# A nanobody against a Flavobacteriaceae plasmid stabilization protein

Target, a plasmid stabilization protein from Flavobacteriaceae: MEVVWGKKAENSYFKELERINNYHSQKEVENFKKLVDQIIYNLKTSVLEGKVSQKTKFNSFVISKQTTLYFDVNKEKSRLELLLFWQNKEDPSKLIEFLKEFE

Starting nanobody binder, numbered sequentially along the chain like the target: DVQLVESGGGLVQPGGSLRLSCAASGRSVSSYSMGWFRQAPGKEREFVVAIRRDGSTDDAVSLEGRFTISRDNAKNTVYLQINSLRPEDTAVYYCASNLLEGLKDLRNPLLYNYWGQGTLVTVSS

The two are predicted to dock like this:
Amino acid sequence: MEVVWGKKAENSYFKELERINNYHSQKEVENFKKLVDQIIYNLKTSVLEGKVSQKTKFNSFVISKQTTLYFDVNKEKSRLELLLFWQNKEDPSKLIEFLKEFE
Amino acid sequence: DVQLVESGGGLVQPGGSLRLSCAASGRSVSSYSMGWFRQAPGKEREFVVAIRRDGSTDDAVSLEGRFTISRDNAKNTVYLQINSLRPEDTAVYYCASNLLEGLKDLRNPLLYNYWGQGTLVTVSS
Repeated sequence: MEVVWGKKAENSYFKELERINNYHSQKEVENFKKLVDQIIYNLKTSVLEGKVSQKTKFNSFVISKQTTLYFDVNKEKSRLELLLFWQNKEDPSKLIEFLKEFE
Repeated sequence: DVQLVESGGGLVQPGGSLRLSCAASGRSVSSYSMGWFRQAPGKEREFVVAIRRDGSTDDAVSLEGRFTISRDNAKNTVYLQINSLRPEDTAVYYCASNLLEGLKDLRNPLLYNYWGQGTLVTVSS
């Protein structure tokens, strides 16, 4: 299973790292990175085993109180596509706008 | 956890070449994106070059291709080949690793999970 980062996913991930670095500690940055690594690994494994949830309108995974990962699964191409690391307290109209482009 | 140990630093003359090594323990170097950074006295740490898990590389344009990264999976080691050394290349060189696959932009040091202690390269003027 190939992992592909969309441009917005990379940019939002970098922004979240910078936010955590600025408002918290270097340890919290490291914890967040390890958590994201584990989540991506688990998503790859769940997709390979056919265990991706179909209970939501959008493919998402809540990483923390602060951050939700939006992603897409292309089973035909065997790809896990990361779309956005959303900051949960941001203006929800920006999320809705992004998700409309996804659909 | 991963431990990274740099070696091969030393004193070289301008125009010379040097190869730095970064030995990894723990997970295989093929499981990471690996990068080299450097920090000259009084300056901020700067990106030099990185190698992705698929073997593709990313290098700082300002360094004019004089820095080449390579990987030896059998020795679990990453190398930095430095050619045409200049006095401004004098710095502590750090090896770093990032566990995430698929990232295109590897220049930001915040991405990297594990860092070596650094090895000093001095280019005599």

All structures and binding effects here are predictions from modelled interfaces, not measurements.

## Asn113His

Evaluating Asn113His suggests much poorer binding to the target. In the starting sequence, Asn113 lies in the binder's third complementarity-determining region (CDR3) and only grazes the target's Glu30 and Lys33. The histidine mutant yields no reliable bound structure, and such slight original contacts do not explain so large a loss. The starting design remains the parent sequence, the best so far and the basis for the next mutant.

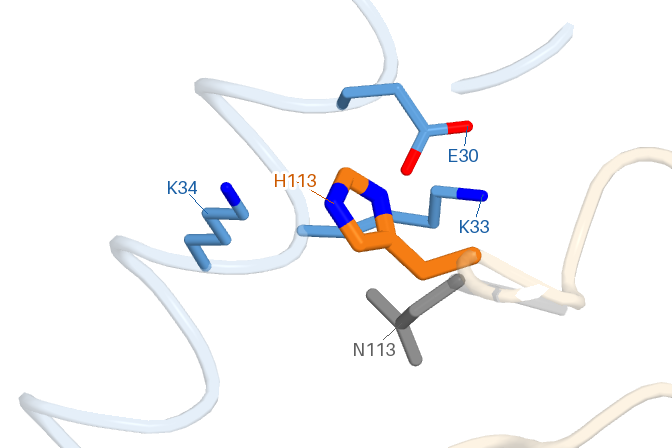
Asn113His overlaid on the parent's pose near target Glu30, Lys33 and Lys34, with the old side chain gray, the new one orange and target residues blue. Here and below, any dashes link polar atoms that lie close in one sampled model; the text goes by what most predictions agree on, which may be fewer bonds.

## Leu103Tyr

The predicted outcome of Leu103Tyr is no real change in binding. The binder's Leu103, in CDR3, rests against target Trp5, Glu10 and Phe14. Tyrosine keeps the first two, exchanges Phe14 for Tyr13 and forms a hydrogen bond to the backbone of Glu10.

Elsewhere, binder Asn108 and Leu110 take up contact with Phe14 as binder Asp105 leaves it. Asn108 also loses its hydrogen bond to target Glu18, and binder Arg53 approaches the like charge of target Lys44. The gains and losses appear to cancel, and leucine stays.

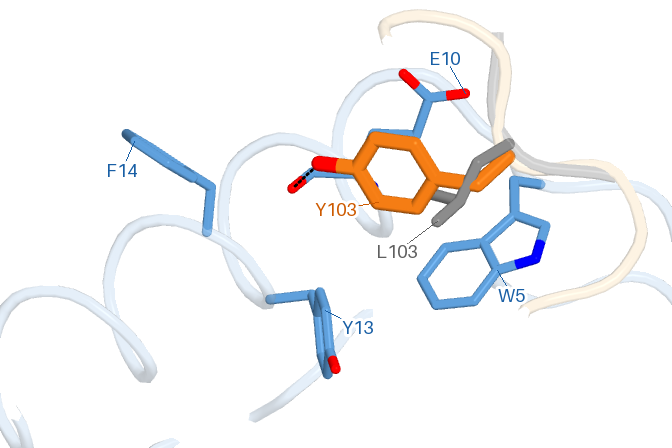
Leu103Tyr beside target Trp5, Glu10, Tyr13 and Phe14.

## Leu99Ile

Leu99Ile, within the binder's CDR3, is predicted to disfavor binding. Leu99 makes only glancing contact with target Asp37, and the isoleucine mutant cannot be placed on the target with confidence. Isoleucine branches closer to the backbone and might disturb the shape of the loop, but the contacts themselves offer no explanation. The edit is dropped.

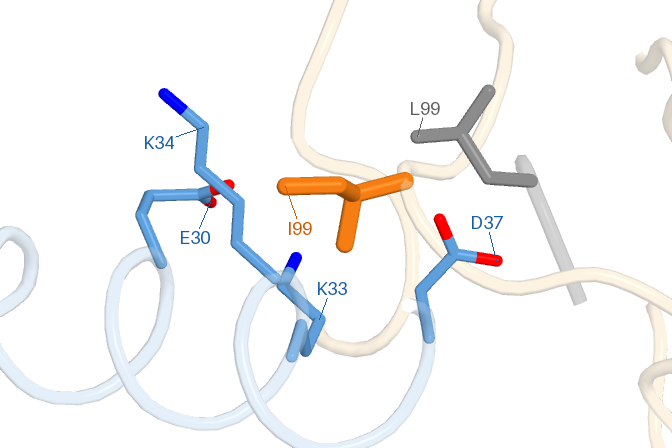
Leu99Ile overlaid on the parent's pose near target Glu30, Lys33, Lys34 and Asp37.

## Leu111Ile

Introduced into the parent sequence, Leu111Ile produces a predicted gain in binding. Leucine at this CDR3 position lies against the target's Tyr13 and Phe14, whereas isoleucine reaches Phe14 and Leu17 on the same helical face. The binder's Asp105 also gains a backbone hydrogen bond to target Glu10.

The side chain keeps its size and hydrophobicity, so the benefit plausibly comes from a different fit and a small adjustment of the loop. Ile111 is carried forward.

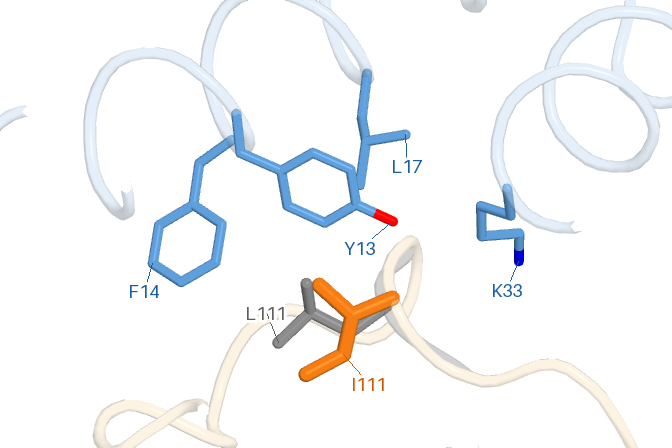
Leu111Ile among target Tyr13, Phe14, Leu17 and Lys33.

## Glu101Gln

The computed binding outcome for Glu101Gln, compared with the parent sequence, is a loss. The binder's Glu101, in CDR3, touches target Val3, makes a backbone hydrogen bond to Trp5 and forms a salt bridge with Lys44. Glutamine preserves the first two interactions but offers Lys44 only a neutral hydrogen bond.

Because the two side chains are nearly identical in shape, the comparison points to the negative charge as the useful feature. Glutamate is retained.

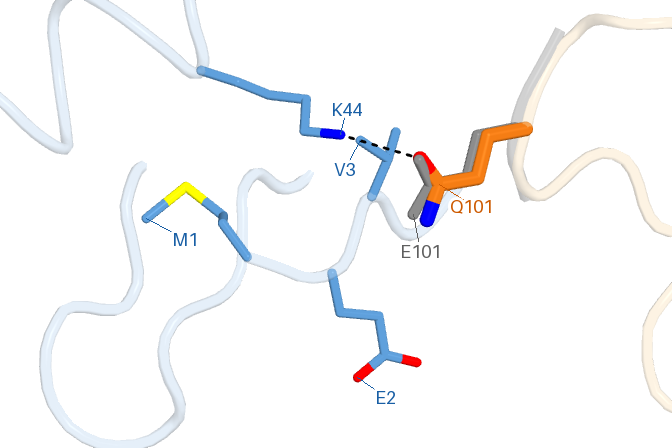
Glu101Gln near target Met1, Glu2, Val3 and Lys44.

## Glu101Arg

Modelling Glu101Arg suggests far weaker binding. The mutant has no dependable pose in which to follow glutamate's former contacts with target Val3, Trp5 and Lys44. Arginine would bring a positive charge toward Lys44, turning attraction into likely repulsion. This fits the series, in which removing the charge is costly and reversing it costs more. The parent sequence stands.

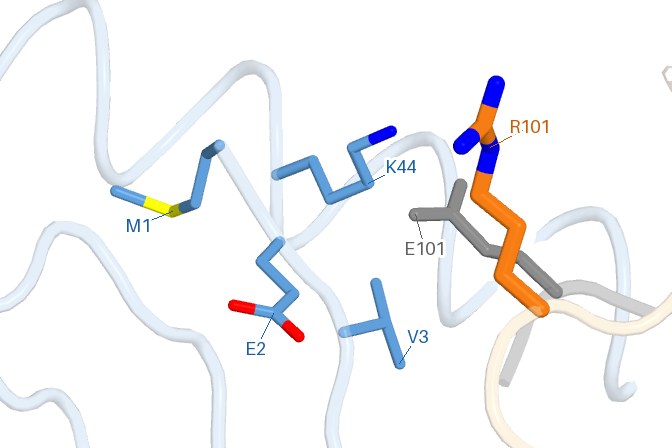
Glu101Arg near target Met1, Glu2, Val3 and Lys44.

## Lys104Asn

The expected outcome of Lys104Asn is essentially unchanged binding. The binder's Lys104, in CDR3, engages target Glu10 through a backbone hydrogen bond, which asparagine preserves while adding a hydrogen bond to the backbone of target Trp5.

Against this, binder Leu103 loses contact with target Phe14, and binder Asn108 no longer bonds to Glu18. A positive charge thus seems dispensable at position 104, although the new bond brings no net advantage. The edit is not adopted.

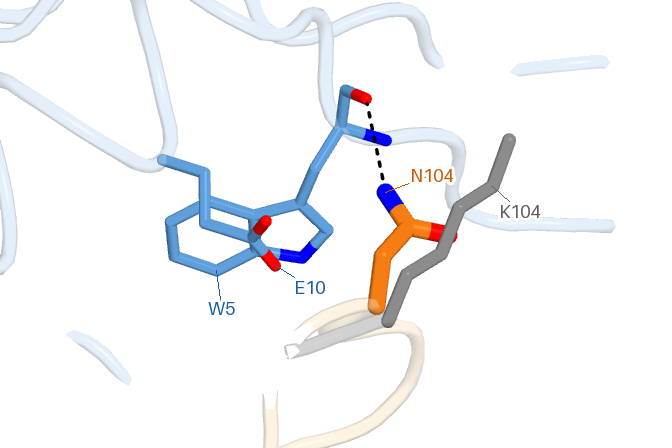
Lys104Asn beside target Trp5 and Glu10.

## Arg52Asn + Gly102Asp + Lys104Pro

Arg52Asn + Gly102Asp + Lys104Pro, spanning CDR2 and CDR3, is predicted to disfavor binding strongly. In the parent sequence, Arg52 has no stable contact with the target, Gly102 brushes target Val3, Trp5 and Glu10, and Lys104 makes its backbone bond to Glu10. No credible complex emerges for the mutant.

Aspartate would add bulk and negative charge near Glu10, while proline restricts the backbone and lacks an amide hydrogen to donate. Either could be harmful, but the three edits cannot be judged separately. None is kept.

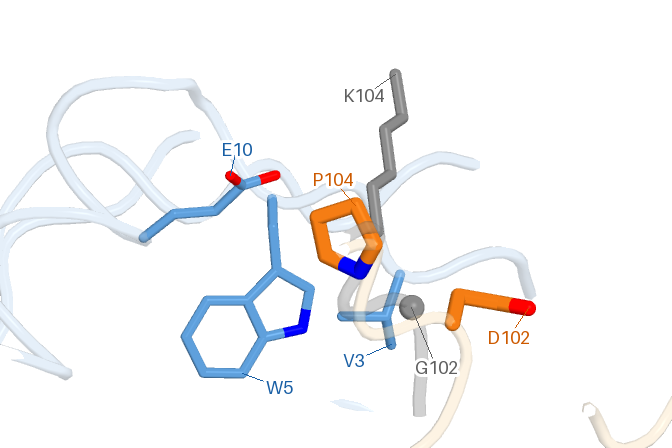
Gly102Asp + Lys104Pro near target Val3, Trp5 and Glu10.

## Leu110Trp

Placed in the parent sequence, Leu110Trp produces a large predicted loss in binding. The binder's Leu110, in CDR3, nestles against target Leu17, Glu18 and Asn21, and its backbone forms a hydrogen bond to Lys33. With tryptophan, the binding mode becomes uncertain. The double ring is probably too large for this space between the target's helices, so leucine remains.

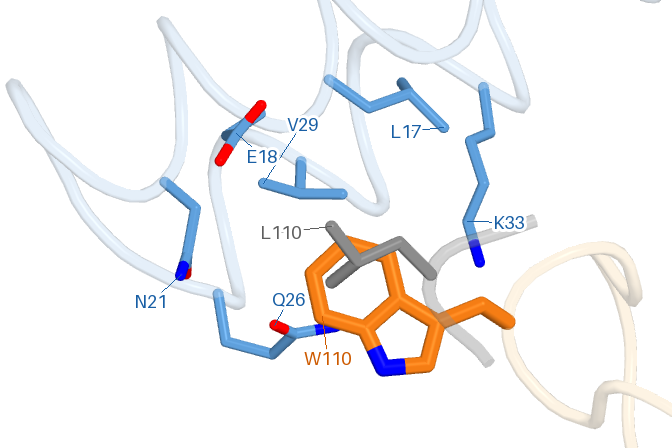
Leu110Trp among target Leu17, Glu18, Asn21, Gln26, Val29 and Lys33.

## Leu103His

Relative to the parent sequence, the predicted binding outcome for Leu103His is a severe loss. Leucine's contacts with target Trp5, Glu10 and Phe14 give way to a complex that cannot be modelled reliably. The larger tyrosine is tolerated here, so size is an unlikely cause. More probably, the polar imidazole ring is a poor partner for this largely aromatic patch. The edit is discarded.

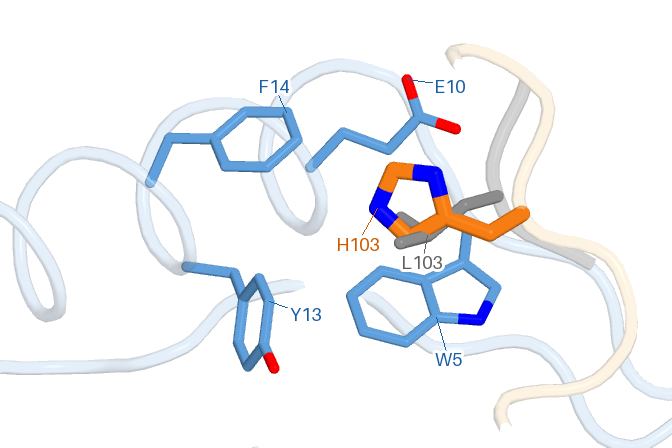
Leu103His beside target Trp5, Glu10, Tyr13 and Phe14.

## Leu100Phe

Evaluating Leu100Phe suggests much poorer binding. In the parent sequence, CDR3 residue Leu100 occupies a mostly hydrophobic site lined by target Trp5, Tyr13, Val36, Asp37 and Ile40. Phenylalanine touches all of these and Lys33 as well, so lost contacts do not account for the result.

The rigid ring may crowd a site that leucine already fills, a reminder that touching more residues need not mean fitting better. Leu100 is retained.

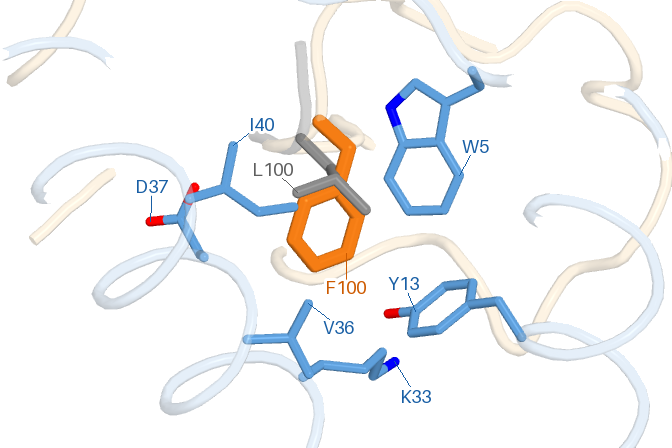
Leu100Phe among target Trp5, Tyr13, Lys33, Val36, Asp37 and Ile40.

## Leu100Phe + Leu103Ala + Lys104Phe

The computed outcome of Leu100Phe + Leu103Ala + Lys104Phe is a large loss of binding, with no trustworthy pose. The binder's two leucines ordinarily share target Trp5, and Lys104 bonds to target Glu10 through the backbone.

Phe100 is already very unfavorable alone and could be sufficient to explain the result. Alanine would also remove most of the nonpolar surface at position 103, but its effect and that of Phe104 are not isolated. The parent sequence is unchanged.

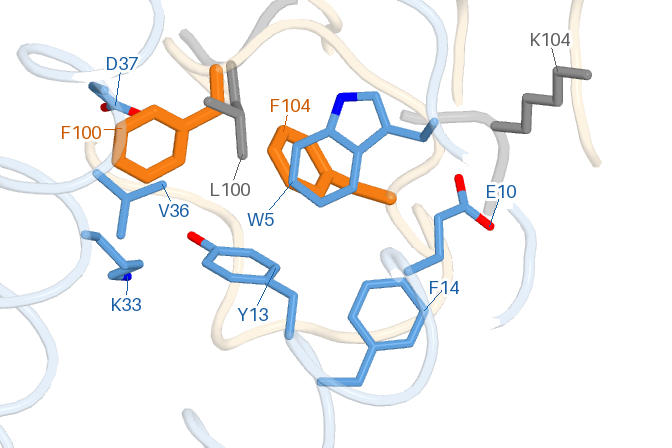
Leu100Phe + Lys104Phe overlaid on the parent's pose near target Trp5, Glu10, Tyr13, Phe14 and Val36.

## Arg53Gln + Glu101Trp + Asp105Glu

Arg53Gln + Glu101Trp + Asp105Glu, within the binder's CDR2 and CDR3, is expected to weigh heavily against binding. Neither arginine nor glutamine at position 53 makes a lasting contact, and Glu105 reproduces the interactions of Asp105 with target Glu10 and Phe14.

Trp101 keeps the backbone bond to target Trp5 but gives up both the Val3 contact and the salt bridge to Lys44. That makes it the likeliest cause, in line with the other replacements of Glu101, though the combination cannot establish this. All three edits are set aside.

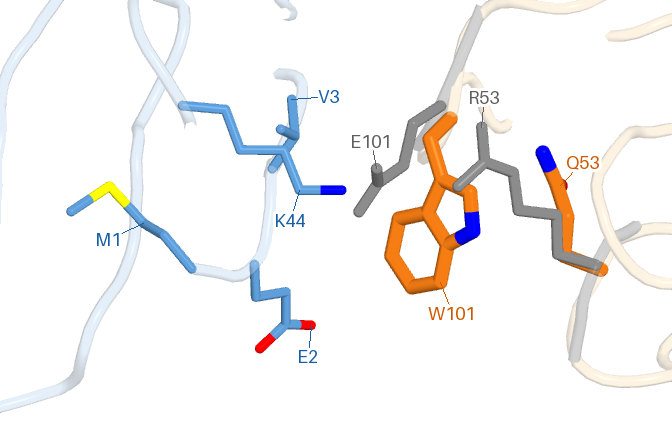
Glu101Trp + Arg53Gln near target Met1, Glu2, Val3 and Lys44.

## Leu103Lys

Introduced into the parent sequence, Leu103Lys produces a steep drop in predicted binding, and the mutant finds no convincing pose. Lysine could in principle pair with target Glu10, but the leucine it replaces also covers Trp5 and Phe14. Stripping water from a charged group against those rings probably costs more than such a pairing returns. Leucine stays.

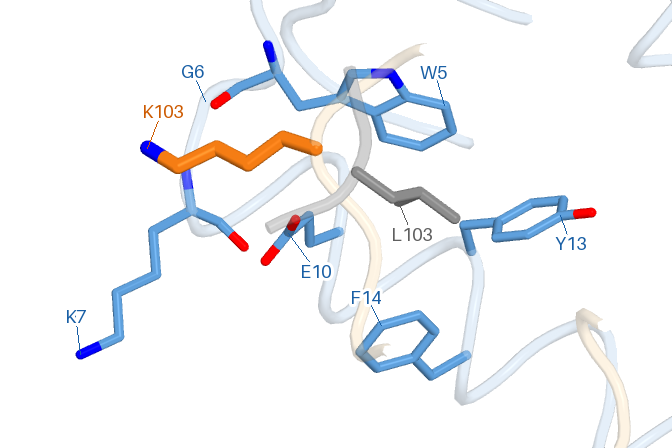
Leu103Lys overlaid on the parent's pose near target Trp5, Lys7, Glu10, Tyr13 and Phe14.

## Leu103Arg

The modelled binding outcome for Leu103Arg, set against the parent sequence, is a large loss. No well-defined interface replaces leucine's packing against target Trp5, Glu10 and Phe14. Although arginine can stack on aromatic rings, it fares like lysine and histidine here, which supports the inference that this site needs a largely nonpolar side chain. The edit is dropped.

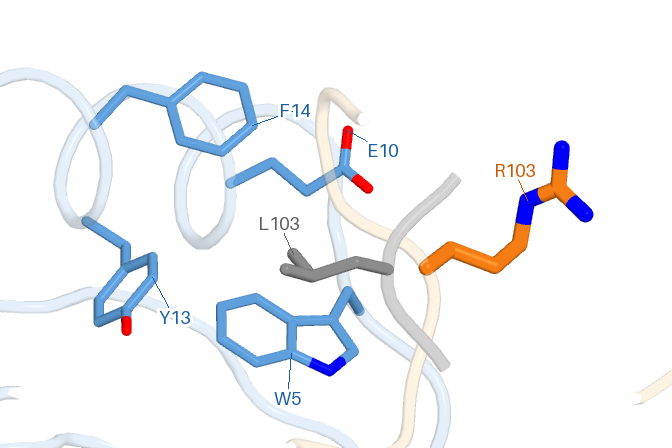
Leu103Arg overlaid on the parent's pose near target Trp5, Glu10, Tyr13 and Phe14.

## Lys104Arg

Modelling Lys104Arg suggests better binding to the target. Arginine makes the same backbone hydrogen bond to target Glu10 as lysine. The only new feature is that binder Asp105 comes close to the like charge of Glu10, so the contacts do not explain the gain.

Arginine's broad guanidinium group might help offset these neighboring acids, but no salt bridge appears. Arg104 joins Ile111 in the parent sequence.

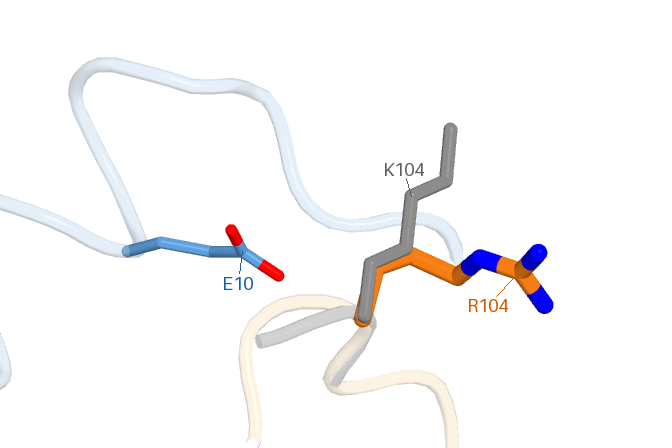
Lys104Arg beside target Glu10.

## Asn108Glu + Ile111Leu + Asn113His

The predicted outcome of Asn108Glu + Ile111Leu + Asn113His, all in CDR3, is a gain in binding. Position 108 trades its hydrogen bond to target Glu18 for packing against Phe14. The restored Leu111 touches target Tyr13 and Phe14, where isoleucine in the parent touches only Phe14. His113 settles against target Lys33, which asparagine merely skims.

The surrounding loop adjusts too. Binder Leu110 gains contact with Phe14 and binder Tyr114 with target Lys34, while Leu103 and Asp105 withdraw from Phe14 and Asp105 loses its backbone bond to Glu10.

No single edit can take the credit. His113 alone is strongly unfavorable in the starting sequence, and Leu111 is earlier outdone by isoleucine, so their effects seem to depend on their neighbors. All three edits are carried forward.

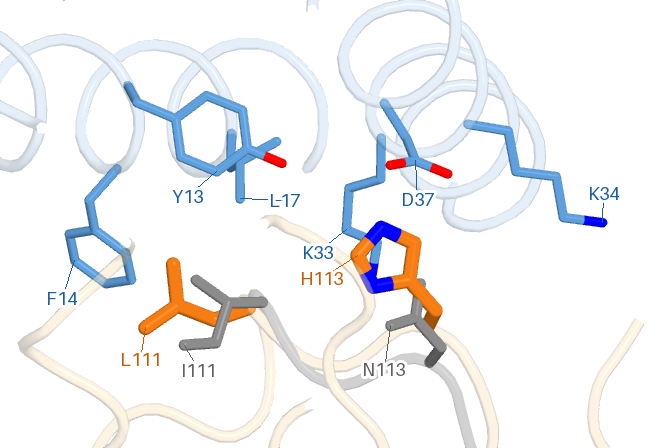
Ile111Leu + Asn113His near target Tyr13, Phe14, Leu17, Lys33, Lys34 and Asp37.

## Tyr112Trp

Tyr112Trp, within CDR3, has a neutral influence on predicted binding. Both residues form a backbone hydrogen bond to target Lys33, an interaction that need not depend on the type of ring. Binder Leu99 gains contact with target Asp37 and binder Arg104 with Glu10, while binder Leu100 loses Val36. These shifts appear to balance, and tyrosine is retained.

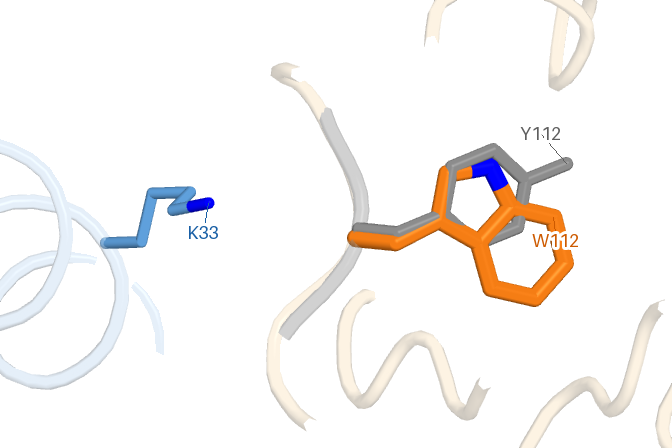
Tyr112Trp beside target Lys33.

## Leu103Phe

Placed in the parent sequence, Leu103Phe produces no net change in predicted binding. Leucine now touches target Trp5 and Glu10, and phenylalanine adds Tyr13. Binder Asp105 regains its backbone bond to Glu10, but binder Tyr114 slips away from target Lys34. As with tyrosine, a hydrophobic ring seems to fit here without improving on leucine, which stays.

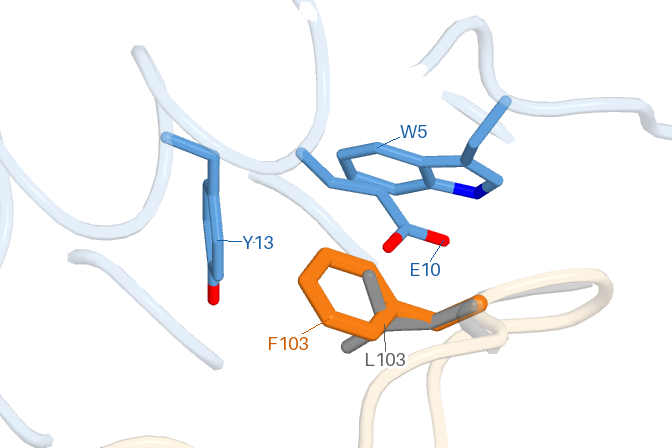
Leu103Phe beside target Trp5, Glu10 and Tyr13.

## The best design and what the target favors

The best design differs from the start by Lys104Arg + Asn108Glu + Asn113His. It is predicted to bind far better than the starting nanobody, and its interface is modelled with confidence.

Final sequence: DVQLVESGGGLVQPGGSLRLSCAASGRSVSSYSMGWFRQAPGKEREFVVAIRRDGSTDDAVSLEGRFTISRDNAKNTVYLQINSLRPEDTAVYYCASNLLEGLRDLREPLLYHYWGQGTLVTVSS

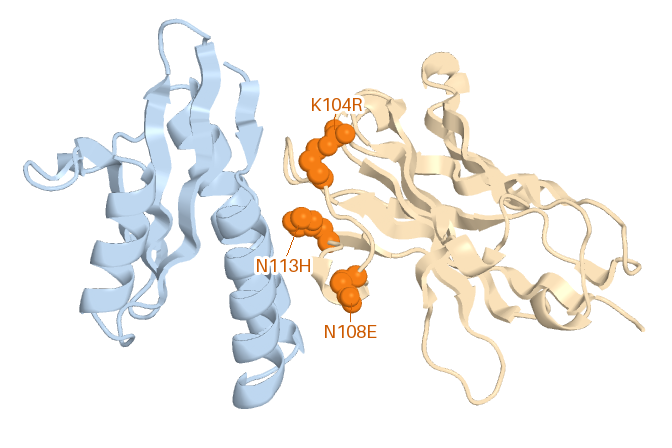
The whole final complex, with the target pale blue, the binder pale orange and the side chains that differ from the start as orange spheres.

The predictions favor an interface carried by CDR3, with closely fitted hydrophobic side chains. Leucine suits binder position 100, against target Trp5, Tyr13, Val36 and Asp37, and position 110, against target Phe14, Leu17, Glu18, Asn21 and Val29. Position 103 accepts leucine, phenylalanine or tyrosine, and position 111 takes leucine or isoleucine according to context.

Among the polar interactions, the predictions favor glutamate at binder position 101, paired with target Lys44. Backbone hydrogen bonds tie binder positions 101, 104, 110 and 112 to target Trp5, Glu10 and Lys33. Arginine is preferred at 104, while Glu108 and His113 are supported only in combination, alongside Leu111.

The changes predicted to be worth avoiding are phenylalanine at binder position 100, tryptophan at 110, histidine or a positive charge at 103, isoleucine at 99, and any loss or reversal of the negative charge at 101.